# A nanobody against a Terrisporobacter DUF1540 protein

The starting design is a 118-residue nanobody that sits on a mostly loop-built face of its target, a DUF1540 domain-containing protein from Terrisporobacter.

Target: MDTSLRCDATRCIHNNSNYCYAGRISIDGSLADDIDDTYCSTFKEKDYQQFTSSIYGENKLDPTTIQNIKCDAIKCSHNVNKYCTASKIKINSGNASCDMFVEK

Starting nanobody: QVQLQESGGGLVQAGGSLRLSCAASGTTLKRYYVGWYRQAPGKERELVAGIYSRYHTDYADSVKSRFTISRDNAKNTVYLQMNSLKPEDTAVYYCAARGLSYSEEDYWGQGTQVTVSS

Modelled complex:
């Protein structure tokens, strides 16, 4: 199992034990020049109604990997054609930002 | 010792504008989801607007296009610009800083009264 993408935004419906199960995520931030202007736009806060028979209805069985990130933070040194070349990524708990953002 | 301080409330005529401010000490607001909430007498507190980053914001449908949330990182302050105010907007307005983890504590301001007269 690829464990190089971690997510501390545990209120997200795709989060289970600090891994993302969305299958694919988008990181916004085309104008970002620091971490706090990046944002995981796939984040969706849990709702108690979603815990019926479909709690993970949109989730995949395997954790999302770094190769499944589309990253619009084009000022990040890890960004190559909107793919992330970092070896490890963490989405933080405060605002769902990418903690690995480093401006070119 | 995180503290949030709201200001900018008051009495305004319908159609008027107010700008609310939420200044923080003891933490850096840009690392949090910051929301403006309101509570009118006899009603439940409701989210009005929230900000994840300078570029990612949410609005309640009832205030969309009239209210704008923004953040000034240098002043560690989040604003709510309220235009075209209606009597229905009358409420106590609170700011809150929340993390997106269940383990993080939420921080709330004391509230500021907004009264919109016809």
């Amino acid at each position: 199992m690829d464990t190089s993408l971690r997510c501390d935004a545990t209120r997200c419906i795709h989060n289970n034990s600090n891994y993302c199960y969305a299958g694919r995520i988008s990181i916004d931030g085309s104008l970002a020049d620091d971490i706090d202007d990046t944002y995981c736009s796939t984040f969706k806060e849990k709702d108690y109604q979603q815990f019926t028979s479909s709690i993970y209805g949109e989730n995949k069985l395997d954790p999302t990997t770094i190769q499944n990130i589309k990253c619009d933070a084009i000022k990040c040194s890890h960004n190559v054609n909107k793919y992330c070349t970092a070896s490890k990524i963490k989405i933080n708990s405060g605002n769902a930002s990418c903690d690995m953002f480093v401006e070119k | 010792q995180v503290q949030l301080q709201e200001s900018g409330g008051g009495l305004v005529q319908a159609g008027g504008s107010l700008r609310l401010s939420c200044a923080a000490s003891g933490t850096t607001l840009k690392r949090y989801y910051v929301g403006w909430y309101r509570q009118a007498p006899g009603k439940e507190r409701e989210l009005v607007a929230g900000i994840y980053s300078r570029y990612h914001t949410d609005y309640a449908d009832s205030v969309k296009s009239r209210f704008t949330i923004s953040r000034d990182n240098a002043k560690n302050t989040v604003y709510l610009q309220m235009n075209s105010l209606k009597p229905e907007d009358t409420a106590v307005y609170y700011c809150a800083a929340r993390g997106l983890s269940y383990s993080e504590e939420d921080y709330w301001g004391q509230g500021t009264q907004v009264t919109v007269s016809s």

Numbering runs sequentially along each chain, without an antibody scheme. Every structure and outcome here is computed, and none has been measured.

CDR1 and CDR2 present Lys30, Arg31 and Arg54 to an acidic stretch of the target, made of Asp33, Asp36 and Asp37. CDR3 lies between the target's loops around Thr10 and Ser93, hydrogen-bonding to the backbone of both. Each mutant alters the nanobody and is compared with the baseline, the best design so far.

## The CDR2 aromatics and the flanks of CDR3

The Tyr55Val + Ser101Ala mutant is predicted to bind worse. Tyr55 lies against the target's Leu31 and Asp37, which the shorter valine does not reach, and neighbouring CDR2 contacts loosen. Ala101 gives up serine's hydrogen bond to target Thr10, though its backbone finds target Arg11. Either loss could be responsible.

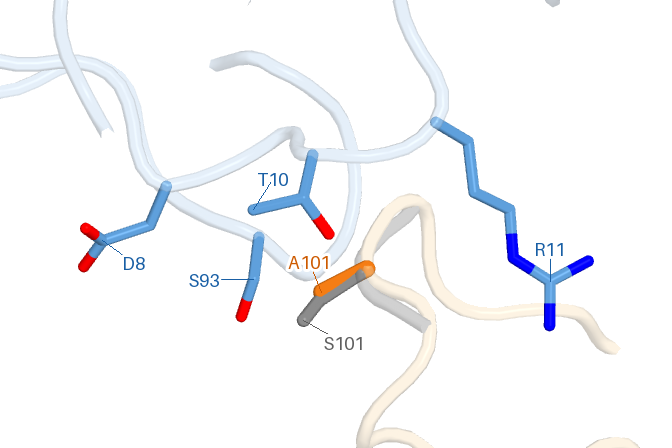
Ser101Ala near Asp8, Thr10, Arg11 and Ser93, with the old side chain gray, the new one orange and target residues blue. Here and below, any dashes link polar atoms that lie close in one sampled model; a bond that most other predictions lack is treated as absent in the text.

For this binder, Tyr52His is predicted to be binding-neutral. Histidine rests against the target's Tyr39 and Phe43 as tyrosine does, so a smaller ring seems adequate. The baseline keeps tyrosine.

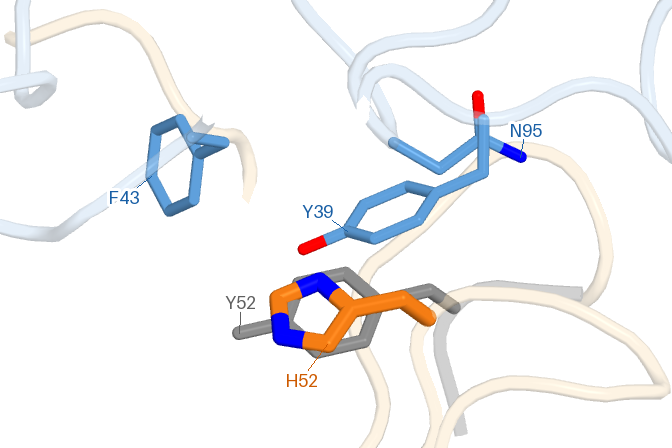
Tyr52His beside target Tyr39, Phe43 and Asn95.

My read on Arg98Leu + Glu105Leu is a probable loss in predicted affinity. Arg98 sits near the target's like-charged Arg11 but forms a salt bridge with its Glu45, and leucine forfeits that bridge. Position 105 makes no lasting contact either way, so I suspect the arginine.

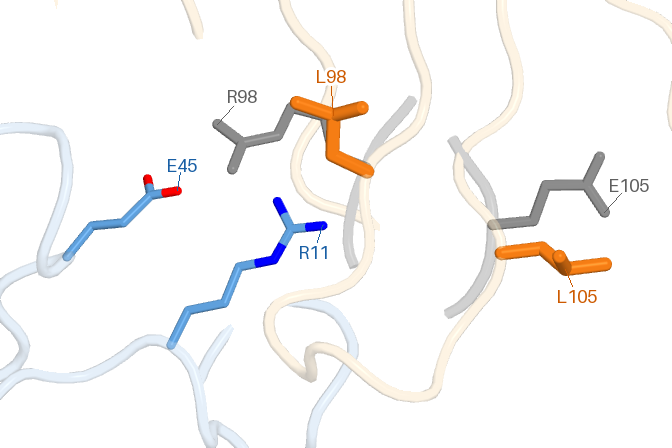
Arg98Leu + Glu105Leu with target Arg11 and Glu45.

Versus the baseline, Glu104Lys + Asp106Phe is predicted to bind far worse. Glu104 hydrogen-bonds to target Ser93, and Asp106 grazes target Arg11. The mutant has no reliable placement, so I can only guess that trading two acids for a base and an aromatic is unwelcome near that arginine.

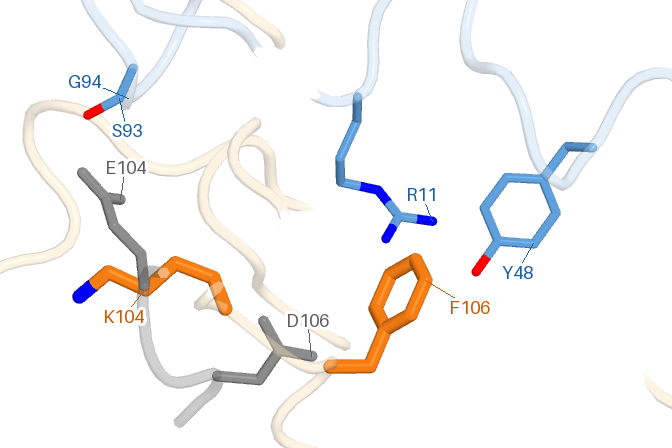
Leu­ving aside the rest of the interface, Glu104Lys + Asp106Phe with target Arg11, Tyr48, Ser93 and Gly94.

## The centre of CDR3 and its neighbours

In predicted binding, Leu100Ala + Tyr102Arg is an improvement, and it becomes the baseline. Alanine makes less side-chain contact than leucine but still touches the target's Ala9 and Phe43, and it adds a backbone hydrogen bond to target Gly94. Arg102 keeps tyrosine's packing against target Thr10 and Arg11 and adds a hydrogen bond to that threonine's backbone. The loop may seat more closely, though this mutant cannot apportion the credit.

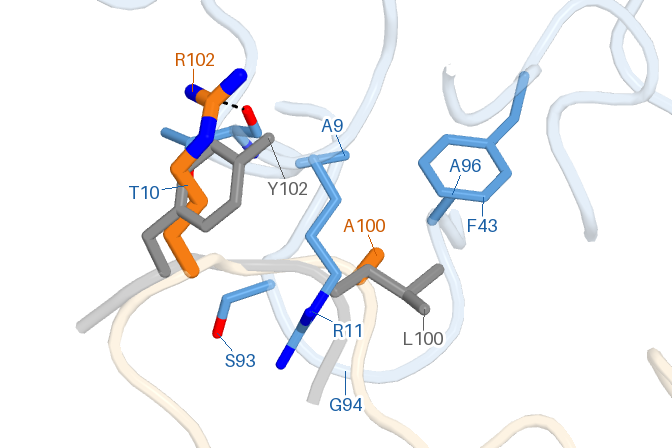
Leu100Ala + Tyr102Arg among target Ala9, Thr10, Arg11, Phe43, Ser93, Gly94 and Ala96.

The Tyr52Asp + Gly99Tyr mutant is predicted to bind far worse, and it finds no convincing pose. Aspartate removes the ring lying against target Tyr39, while tyrosine adds bulk where Gly99 bonds through its backbone to target Arg11. Either could unseat the nanobody.

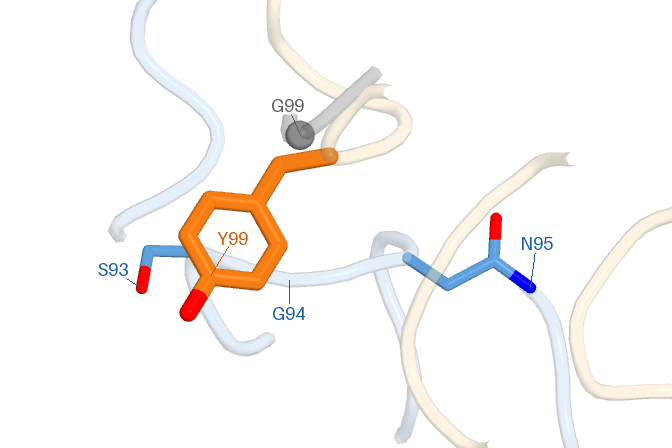
Gly99Tyr, laid onto the earlier design's pose, near target Ser93, Gly94 and Asn95.

Arg102Asn + Glu104Ala looks binding-neutral in the prediction and is not kept. Asparagine reproduces arginine's contacts with the target's Thr10 and Arg11, suggesting that hydrogen bonding matters more here than charge. Ala104 loses a backbone bond to that same Arg11 without evident net cost.

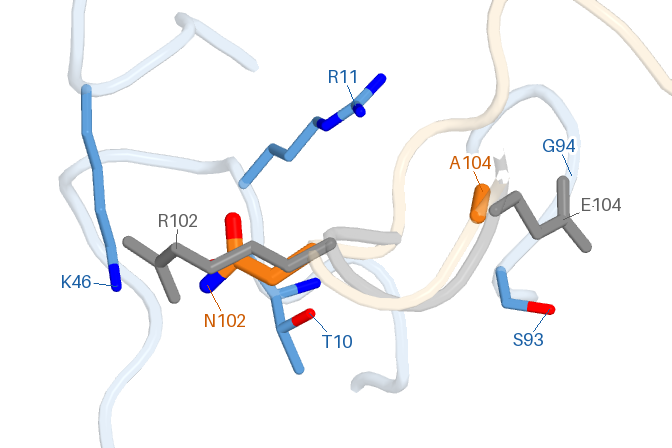
Arg102Asn + Glu104Ala with target Thr10, Arg11, Lys46, Ser93 and Gly94.

## Around the acidic stretch and the Asn95 loop

For Ser53Gly, I read a probable gain in predicted affinity, and it joins the baseline. Serine leans on target Asp37, whereas glycine only brushes the surface, and the nanobody's His56 loses its hydrogen bond to target Asp28. The contacts do not explain the gain. Perhaps glycine lets CDR2 turn more comfortably.

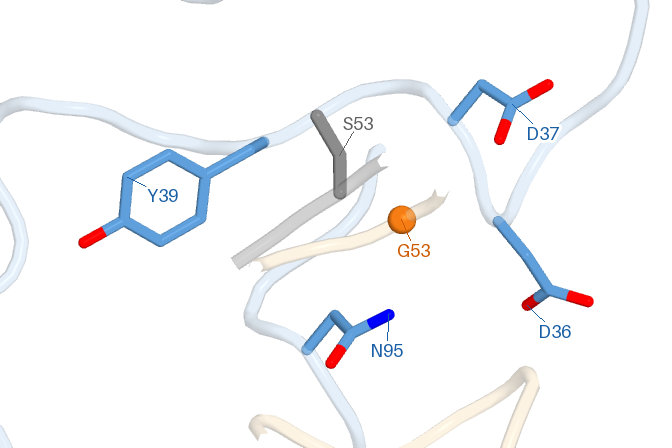
Ser53Gly near target Asp36, Asp37, Tyr39 and Asn95.

Against this baseline, Arg102Tyr + Glu104Asp is expected to bind worse. Tyrosine lacks the extra hydrogen bond to the target's Thr10 backbone that arginine and asparagine both make, and Asp104 loses its backbone bond to target Arg11. Since Ala104 was tolerated without that bond, I lean toward position 102 as the cause.

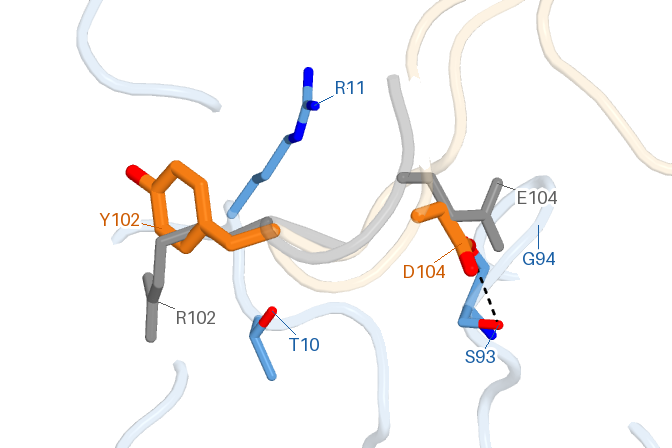
Arg102Tyr + Glu104Asp with target Thr10, Arg11, Ser93 and Gly94.

Tyr33Arg is a predicted step backward. Tyr33 bonds through its backbone to target Asn95, while arginine reaches across to the target's Tyr39 and Phe43. The nanobody's Lys30 meanwhile swaps target Asp36 for Asp37 and releases Asn95, so the new contacts may come at the price of displacing CDR1.

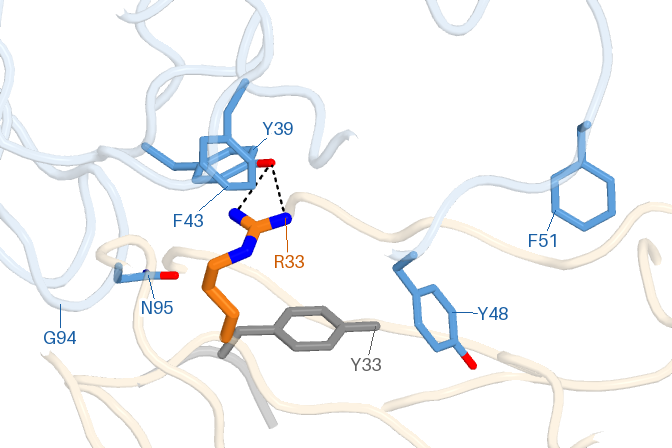
Tyr33Arg among target Tyr39, Phe43, Tyr48, Phe51, Gly94 and Asn95.

The Arg54Thr + Ser101Met mutant is computed to bind far worse, with no dependable docked position. Threonine cannot replace Arg54's salt bridges to the target's Asp33 and Asp37. Methionine puts a long nonpolar chain where serine fits between the target's Thr10 and Ser93. Both are plausible causes.

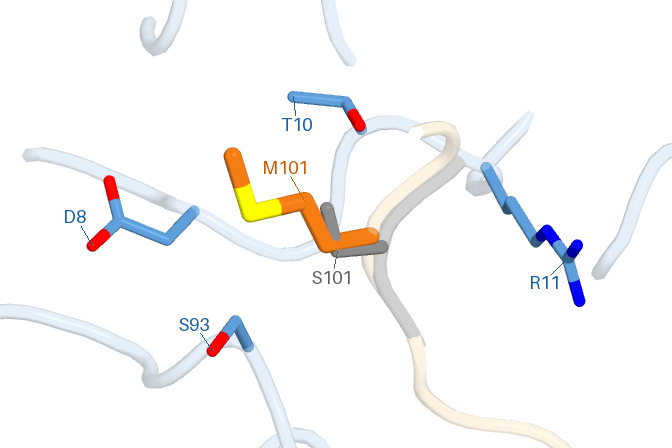
Ser101Met near target Asp8, Thr10, Arg11 and Ser93.

The reversion Ala100Leu is predicted to hinder binding, which isolates the preference for alanine. Leucine touches more of the target but loses the backbone bond to its Gly94, and the nanobody's Lys30 and Tyr33 lose their bonds to target Asn95. I infer that the extra bulk holds this target loop away.

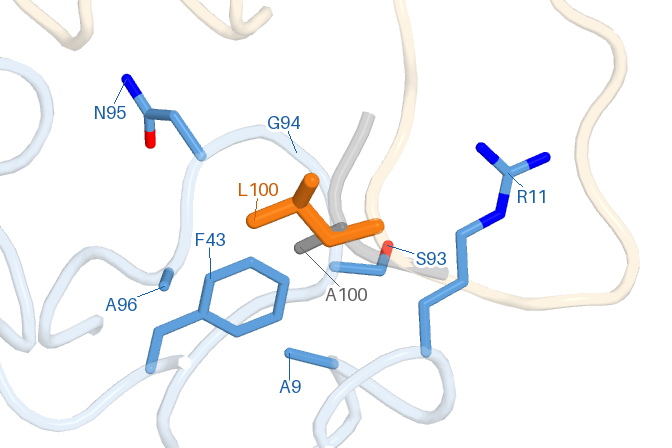
Ala100Leu among target Ala9, Arg11, Phe43, Ser93, Gly94, Asn95 and Ala96.

With Arg31Ser + Tyr32Gln, there is probably no real difference in modelled affinity, and the baseline stands. Ser31 drops arginine's hydrogen bond to target Ser93 but keeps the backbone pairing with target Asn95. Position 32 only skims that asparagine, before and after. The main chain seems to do the work here.

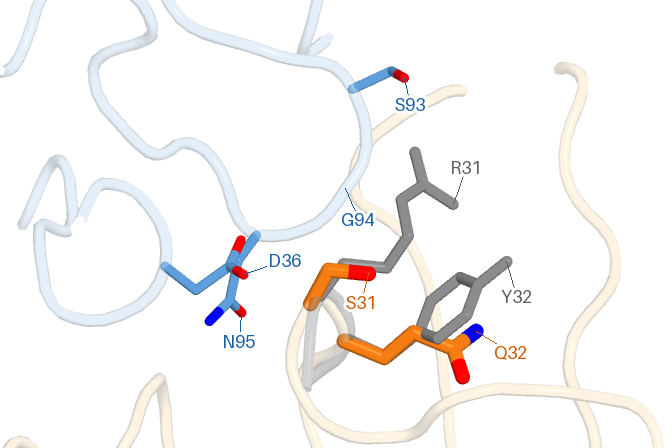
Arg31Ser + Tyr32Gln with target Asp36, Ser93, Gly94 and Asn95.

Versus the baseline, Gly53Ala + Ala100Ser is predicted to bind worse. Ala53 meets target Tyr39, while the nanobody's Arg54 and Tyr55 lose some of their hold on target Asp37. Ser100 adds hydrogen bonds to the target backbone from Asn92 to Gly94 but loses contact with its Ala96. A shifted CDR2 or a hydroxyl in a partly nonpolar site could outweigh the added bonds.

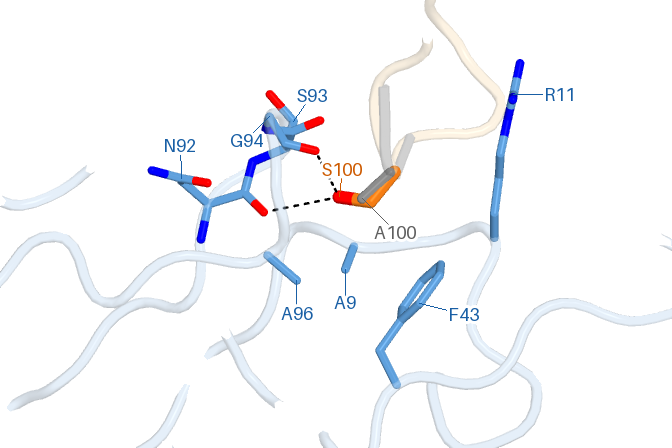
Ala100Ser among target Ala9, Arg11, Phe43, Asn92, Ser93, Gly94 and Ala96.

## Across the three CDRs

In terms of predicted binding, Tyr52His + Gly99Pro improves on the baseline and replaces it. His52 retains tyrosine's packing with target Tyr39 and now hydrogen-bonds to both that residue and target Asn95. Pro99 keeps the backbone bond to target Arg11 and may stiffen CDR3. Histidine alone was neutral in the starting design, so the gain could come from proline, the pairing or the changed background.

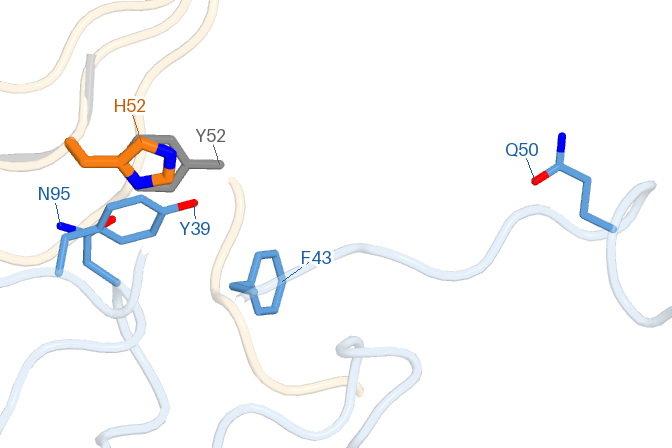
Tyr52His with target Tyr39, Phe43, Gln50 and Asn95.

The Tyr55Arg + Ser101Ala mutant is expected to bind far worse. Despite the acids nearby, Arg55 forms no salt bridge and abandons tyrosine's packing with the target's Leu31 and Asp37. Ala101 again loses the hydrogen bond to target Thr10. Both Tyr55 mutants carry Ser101Ala, so the two positions cannot be separated.

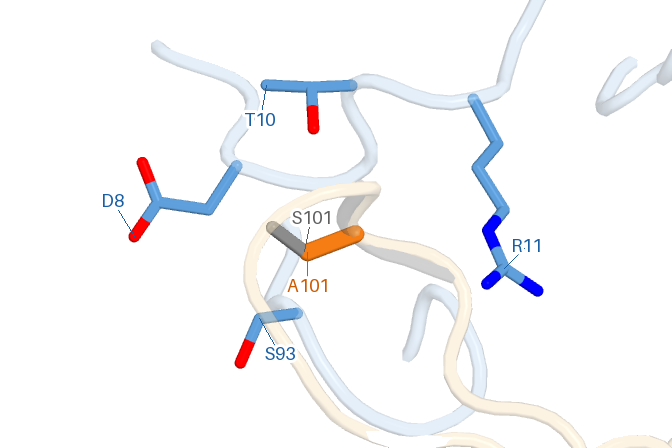
Ser101Ala near target Asp8, Thr10, Arg11 and Ser93.

Tyr32Ile + Tyr33Arg is computed to be binding-neutral and is not carried forward. Ile32 loosens the contact with target Gly94. This time Arg33 forms a salt bridge with target Glu45, although it approaches target Arg11 and the nanobody's His52 loses its hydrogen bonds. Gains and losses appear to cancel, so the effect of arginine here probably depends on its neighbours.

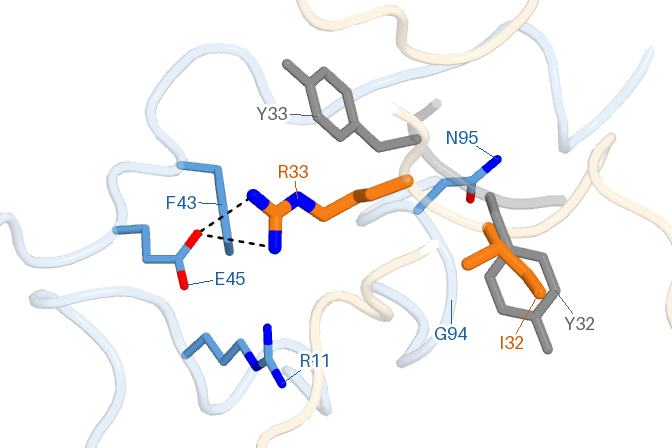
Tyr32Ile + Tyr33Arg with target Arg11, Phe43, Glu45, Gly94 and Asn95.

My read on Arg54Trp is a large loss in predicted affinity. Tryptophan still touches and hydrogen-bonds to target Asp37, but the salt bridges to that residue and to target Asp33 are gone. As a single mutation, it argues strongly that this site wants positive charge.

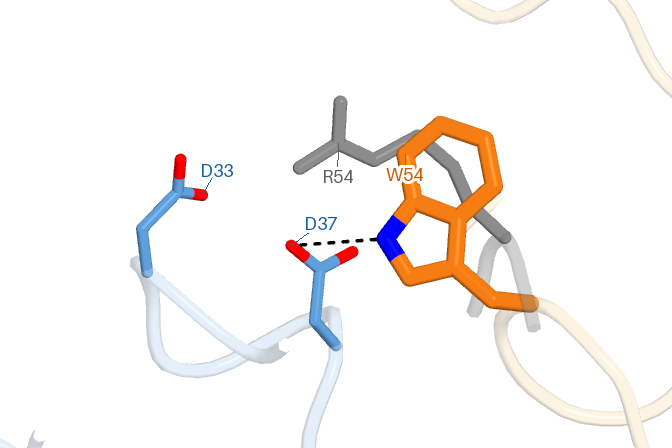
Arg54Trp facing target Asp33 and Asp37.

Against the baseline, Ala100Leu + Arg102Tyr is predicted to bind far worse. Leucine again costs the backbone bond to target Gly94, and tyrosine the extra bond to target Thr10. CDR1 also loses its backbone bonds to target Asn95, consistent with bulk at position 100 disturbing the neighbouring loop.

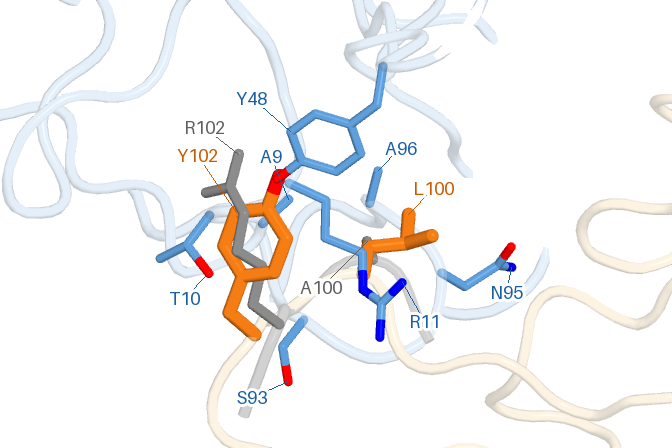
Ala100Leu + Arg102Tyr among target Ala9, Thr10, Arg11, Tyr48, Ser93, Asn95 and Ala96.

## What the target wants

The best design carries Tyr52His + Ser53Gly + Gly99Pro + Leu100Ala + Tyr102Arg. It is predicted to bind far better than the start, with a confidently modelled interface.

Final nanobody: QVQLQESGGGLVQAGGSLRLSCAASGTTLKRYYVGWYRQAPGKERELVAGIHGRYHTDYADSVKSRFTISRDNAKNTVYLQMNSLKPEDTAVYYCAARPASRSEEDYWGQGTQVTVSS

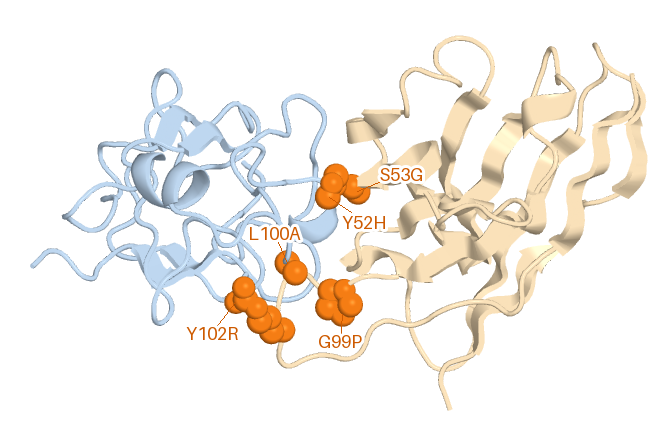
The whole final complex, with the target pale blue, the nanobody pale orange and side chains that differ from the start as orange spheres.

The clearest predicted preferences in the nanobody are arginine at 54, bridging the target's Asp33 and Asp37, glycine at 53, and alanine at 100, where a small side chain seems to let the backbone pair with both target loops. On evidence from paired mutations, the predictions also favor histidine at 52 with proline at 99, tyrosine at 55 against target Leu31, arginine at 98 facing target Glu45, serine at 101, and arginine or asparagine at 102 to bond with target Thr10. The side chains at 31 and 32 look tolerant.

The predictions argue against losing the charge at 54, adding bulk at 100, or replacing the acids at 104 and 106 with a base and an aromatic. Throughout, they seem to reward close backbone pairing and well-placed charge more than additional side-chain contact.